A minibinder against a nickel-type superoxide dismutase maturation protease

Target, the protease from the Microgenomates group (possibly one domain of it): MAIFPFSKFIIHGNSMLPTLKPGQDVLCFNWAYVFLKPKAGDIVVVRQNSREIIKRVHMYKNSRIYVRGDNAKESTDSRNFGEINDSQIVGRVILIR

Starting binder, 88 residues: DPDDEMVEFITEFLVNLHKIAMSKSKGARKKALKKLEKFIYSILAWLKKNGFLESVGKRILKELLKLPDEFNELKKIYKKVFKKVKSQ

Backbone model:
């Protein structure tokens, strides 16, 4: 579990358009899933290939998550790399204007 | 409103921690409540450092005070830690 309850991220790329735009600041609640499981519709930060990426949970089952960017045309996500382990979830995105 | 979301998520997190602590036997409960206090301190210290103590931390207190009496330990711990962090 992360030492701090929150992390700040800046959006890069177009994979979450129109929901999240490049340059937008978002807040991640690092402790969101200590007692809860991810569910469809949650926006999450995921560590994949030594990078943090932001995607929407499409499905969660058996400690595996299937994630998608809101902008299918410009998103590399589970449609490309399959399901990922829920241990890769950094936290739940809270939108900041 | 991002402040509203922080209030909602932190309140839910603390309520769930409290429920888990109160579900334990007497000895384990005391230890779990001490851990709950440490989590509250970490959250409030972070909120203060980042300028959210009044806009988020105080609002969480108001929301917790509305809860039924079964949450009285949570209310007491949060209030104590809030006053401590605010005075630092």
């Amino acid at each position: 579990m992360a030492i701090f309850p929150f992390s700040k991220f800046i959006i890069h790329g177009n994979s979450m358009l129109p929901t999240l735009k490049p340059g937008q600041d978002v807040l991640c609640f690092n402790w969101a899933y200590v007692f809860l499981k991810p569910k469809a519709g949650d926006i999450v930060v995921v560590r994949q290939n030594s990078r943090e990426i932001i995607k929407r949970v499409h499905m969660y089952k058996n400690s595996r998550i299937y994630v998608r960017g809101d902008n299918a045309k410009e998103s590399t996500d589970s449609r490309n790399f399959g399901e990922i382990n829920d241990s890769q979830i950094v936290g739940r995105v809270i939108l900041i204007r | 409103d991002p402040d509203d979301e922080m209030v909602e998520f932190i309140t839910e997190f603390l309520v769930n921690l409290h429920k888990i602590a109160m579900s334990k036997s007497k000895g384990a409960r005391k230890k779990a409540l001490k851990k709950l206090e440490k989590f509250i301190y970490s959250i409030l210290a972070w909120l203060k450092k980042n300028g959210f103590l009044e806009s988020v931390g105080k609002r969480i207190l108001k929301e917790l005070l509305k809860l039924p009496d079964e949450f009285n330990e949570l209310k007491k711990i949060y209030k104590k830690v809030f006053k401590k962090v605010k005075s630092q």

The site is largely hydrophobic, with target F6, L27, F29 and I94 on strands and M1, P5, W31, V34 and F35 in loops. Target K8 and R92 add positive charge. The starting binder meets this surface mainly through helices 1 and 2. All structures and binding effects here are computed predictions, not experimental measurements. Each trial mutates the baseline, meaning the best design so far.

1. Q: Would P2K with F13V disrupt binding to the target? A: Yes, predicted binding weakens. In the baseline, binder P2 touches target I96 from a loop, while F13 on helix 1 nestles among target F29, W31, V34 and F35. Valine probably cannot fill that aromatic patch, but the variant has no reliable pose, and either mutation could be responsible.

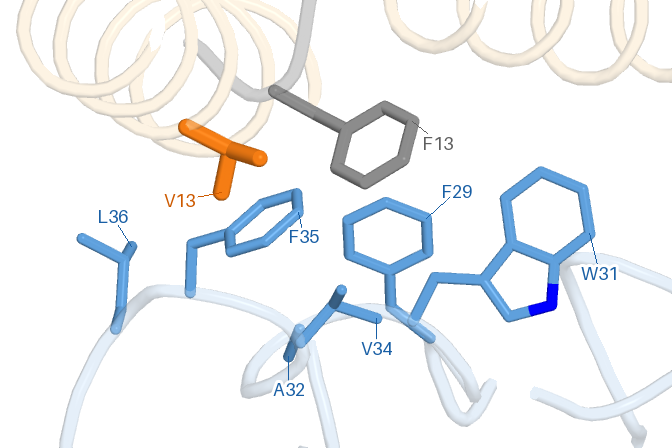
F13V beside target F29, W31, V34 and F35, with the old side chain gray, the new one orange and target residues blue. Here and below, any dashes link polar atoms that lie close in one sampled model; the description keeps to bonds found in a majority of the models.

2. Q: True or false: F9W would boost the binder's affinity. A: False; predicted affinity stays about level. On helix 1, binder F9 contacts target F29, R92 and I94. Tryptophan gives up I94 and reaches target A32, Y33 and L36, while binder E5 trades its hydrogen bond to the target L95 backbone for a salt bridge with R92. Gains and losses may cancel, and the baseline stands.

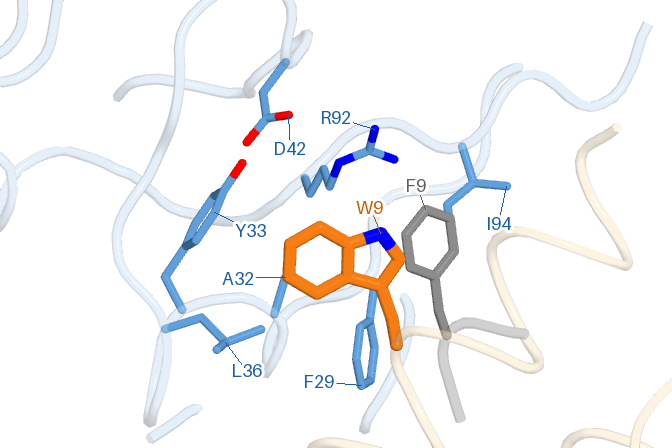
F9W with target F29, A32, Y33, L36, R92 and I94.

3. Q: Would the N16Y, F39I variant bind more weakly than the baseline, or more strongly? A: Much more weakly, the prediction says. Binder N16 on helix 1 originally touches target F35, and F39 on helix 2 rests against target M1 and W31. Crowding from tyrosine or isoleucine's shorter reach might hurt, but the variant cannot be placed confidently enough to tell.

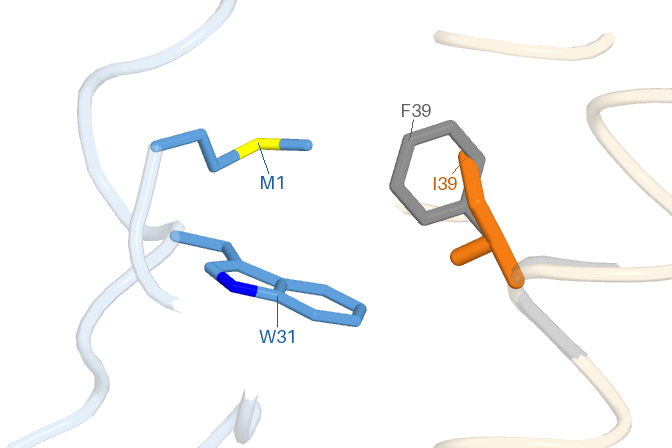
F39I near target M1 and W31, with the variant laid onto the earlier design's pose.

4. Q: Give a verdict on F13I with I43T: tighter, looser, or the same binding? A: Looser, as modelled. Binder F13 and I43, on helices 1 and 2, both contact target W31 in the baseline, and I43 also meets target P5. No dependable pose emerges. Removing a ring and adding a polar hydroxyl could each spoil this hydrophobic cluster.

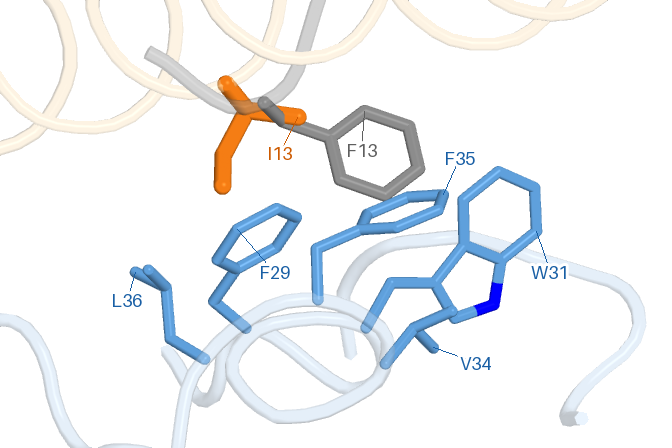
F13I among target F29, W31, V34 and F35.

5. Q: Would F9V disrupt binding? A: No, it greatly enhances predicted binding. Valine keeps target F29 and I94 but lets go of R92. Binder E12 now touches target L36, and binder N50 hydrogen-bonds to target K8. A compact side chain may let helix 1 settle better than either phenylalanine or tryptophan allows. F9V joins the baseline.

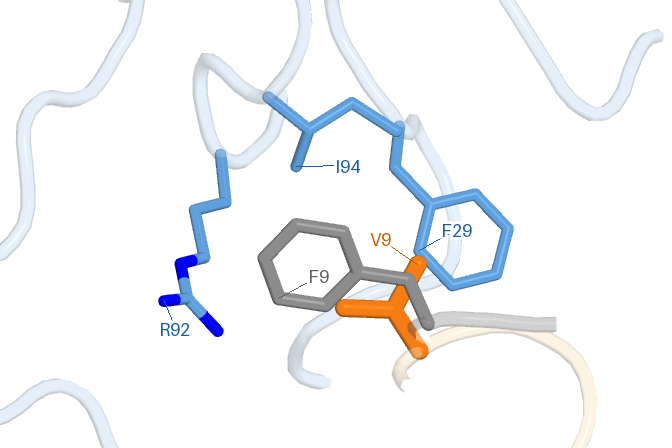
F9V with target F29, R92 and I94.

6. Q: True or false: F13I with F52Y would raise affinity. A: False; computed affinity falls sharply. Binder I13 retains target W31 and F35 but loses F29 and V34. Binder loop position 52, previously without a steady partner, now touches target R97 and hydrogen-bonds to the L95 backbone. The pose shifts, and binder E12, N16 and F39 lose contacts, which the tyrosine apparently cannot offset.

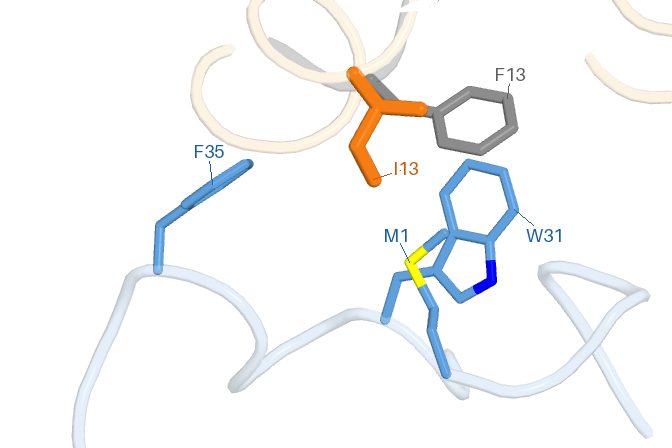
F13I near target M1, W31 and F35, with the old binder laid onto the new pose.

7. Q: Would the F13L, I20W variant bind more weakly or more strongly? A: Far more weakly, by prediction. Binder L13 keeps only target F29, while W20 on helix 1 meets target F35 as isoleucine does. Binder N50 loses its bond to target K8. Repeated setbacks suggest that the F13 ring matters, although these trials do not isolate it.

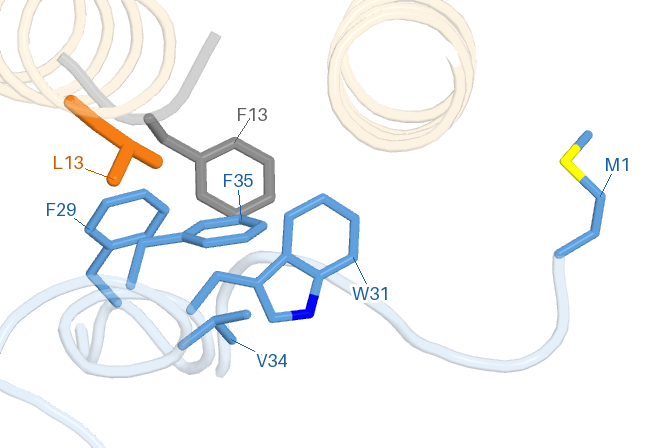
F13L with target F29, W31, V34 and F35.

8. Q: Give a verdict on I10L with F39M: tighter, looser, or the same? A: Tighter, as computed. On helix 1, binder L10 keeps target F6 and adds F29, while binder M39 preserves the contacts with target M1 and W31. Binder F13, N16 and W46 shed some packing. Leucine's different branching or methionine's flexibility may improve the fit; the credit cannot be divided. Both enter the baseline.

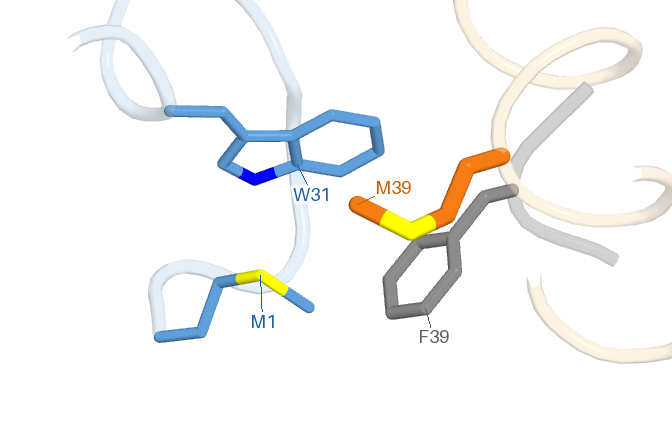
F39M beside target M1 and W31.

9. Q: Would I20K disrupt binding? A: No, modelled binding improves. Binder position 20 lies against target F35 before and after, and binder N50 hydrogen-bonds to target K8 again. Lysine's carbon chain can plausibly cover the ring while its charge stays in water. I20K is carried forward.

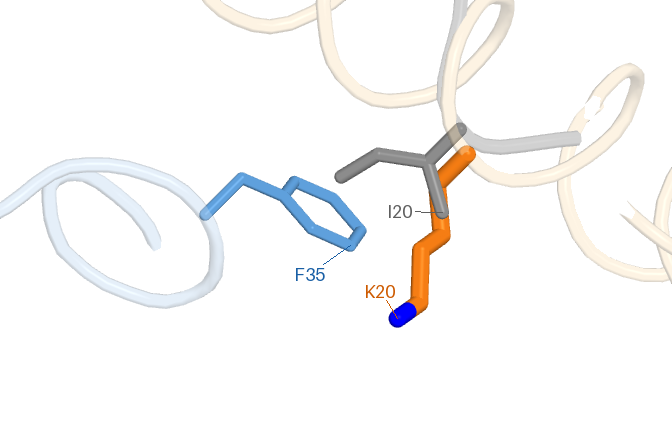
I20K next to target F35.

10. Q: True or false: M6R would boost affinity. A: False; predicted affinity drops steeply. Binder M6 on helix 1 sits against target L27, I94 and L95. Arginine keeps I94, reaches target I96 and hydrogen-bonds to the L95 backbone, but leaves L27, and binder E5 and N50 also lose contacts. A charge in this oily patch probably costs more than the new bond repays.

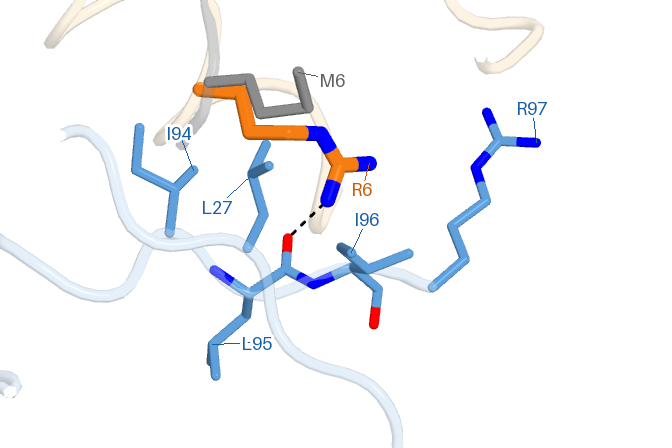
M6R among target L27, I94, L95 and I96.

11. Q: Would the N16D variant bind more weakly than the baseline, or more strongly? A: More weakly, in the prediction. Both side chains touch target F35, so the contacts do not explain the difference. A negative charge may be less welcome than a neutral amide beside that ring.

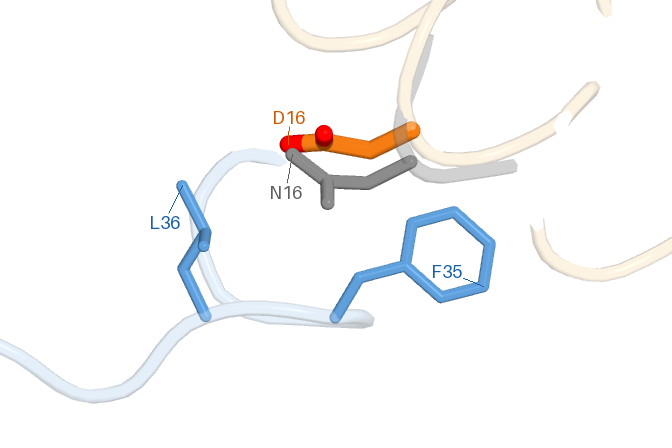
N16D with target F35 and L36.

12. Q: Give a verdict on L17V: tighter, looser, or the same? A: About the same, as modelled. Leucine and valine both reach target F35 from helix 1, suggesting that leucine's extra length adds little. The baseline keeps L17.

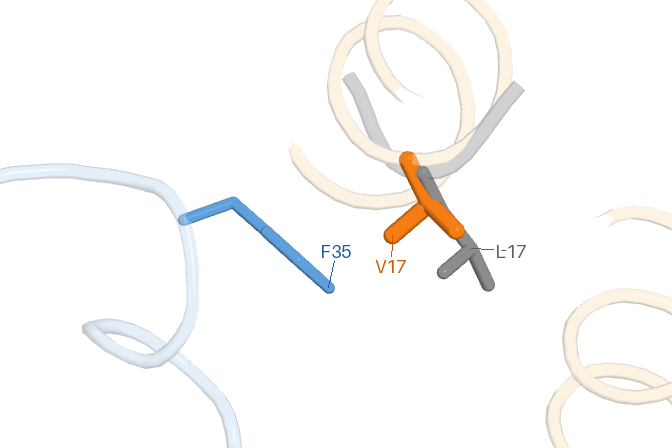
L17V beside target F35.

13. Q: Would P2W disrupt binding? A: Yes, predicted binding suffers badly. Binder P2 only grazes target L95, whereas tryptophan lies against target L27. Binder M6 trades target I94 for F6, and binder E12 and S42 lose contacts as F13 and W46 gain some. The bulky ring may force a poorer overall fit.

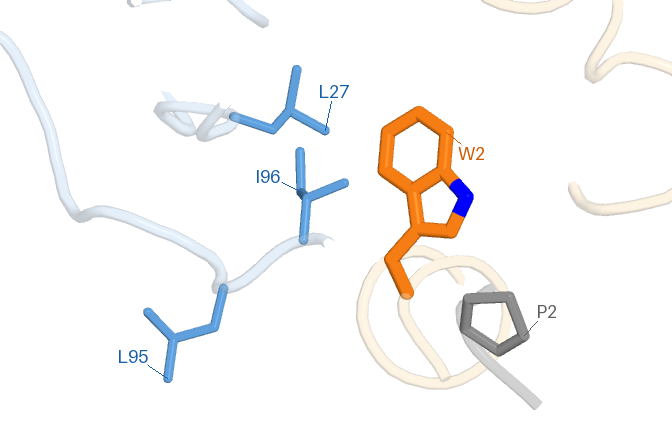
P2W near target L27, L95 and I96, with the old binder laid onto the new pose.

14. Q: True or false: I43W would increase affinity. A: False; computed affinity is far lower. Tryptophan keeps isoleucine's partners, target P5, F6 and W31, and adds F29. Binder W46 gains target F4, but binder M39 loses target M1 and binder S42 loses target P5. The large ring may wedge part of helix 2 away.

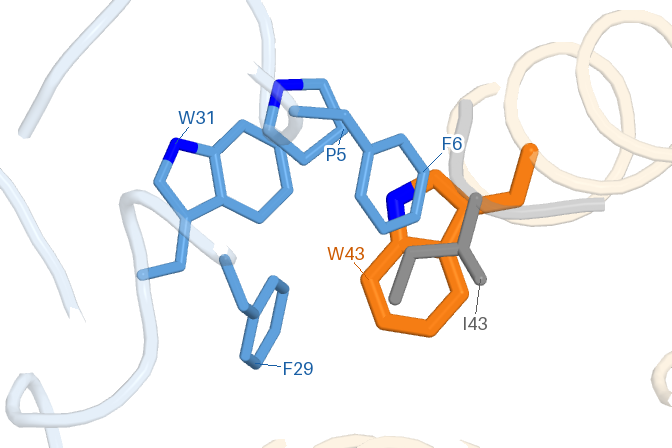
I43W among target P5, F6, F29 and W31.

15. Q: Would the L17G variant bind more weakly or more strongly? A: More strongly, by prediction. Glycine gives up most of leucine's contact with target F35, which binder L36 on helix 2 now meets. Binder M39 reaches target V34 and binder E12 forms a salt bridge with target R92, though the hydrogen bond to target K8 goes. Removing the side chain may free room that valine does not. L17G joins the baseline.

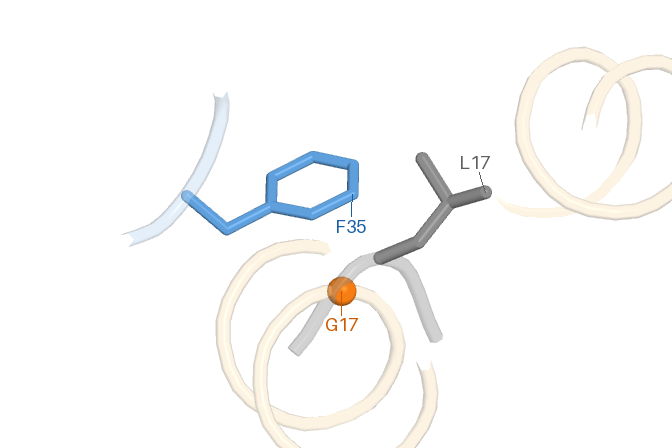
L17G next to target F35.

16. Q: Give a verdict on L36Y with M39F: tighter, looser, or the same? A: Looser, as computed. Binder Y36 loses leucine's contact with target F35 and finds no steady replacement. Binder F39 keeps target M1, W31 and F35 but misses V34. Rigid rings may follow this target loop less well than aliphatic chains, though neither mutation is tested alone. The baseline stands.

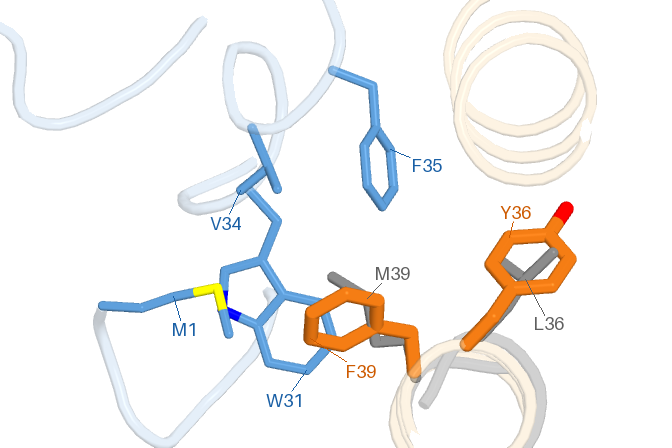
M39F and L36Y with target M1, W31, V34 and F35.

The best design carries F9V, I10L, L17G, I20K and F39M. It has a confidently modelled interface and is predicted to bind far better than the start.

Final sequence: DPDDEMVEVLTEFLVNGHKKAMSKSKGARKKALKKLEKMIYSILAWLKKNGFLESVGKRILKELLKLPDEFNELKKIYKKVFKKVKSQ

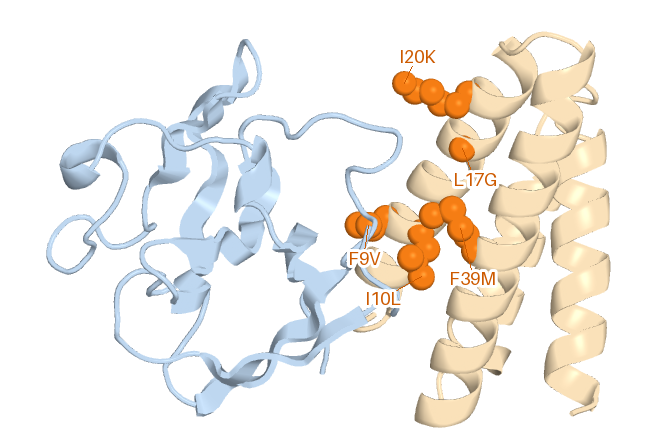
The whole final complex, with the target pale blue, the binder pale orange and side chains that differ from the start as orange spheres.

The predictions favor a closely fitted hydrophobic face. On helix 1, that means an uncharged M6 against target L27 and I94, a compact V9 against target F29 and I94, and probably L10 against target F6 and an aromatic F13 among target F29, W31 and F35. On helix 2, they favor aliphatic L36, M39 and I43 around target W31 and F35, although the evidence for positions 36 and 39 comes from paired mutations. Binder W46 covers target F6 and L27, and binder E12 pairs with target R92, but neither is varied.

Near target F35, the predictions prefer glycine at binder position 17, lysine at 20 and asparagine over aspartate at 16. They argue against arginine at 6, tryptophan at 2 or 43, large rings at 9 and, less certainly, smaller aliphatic replacements for F13.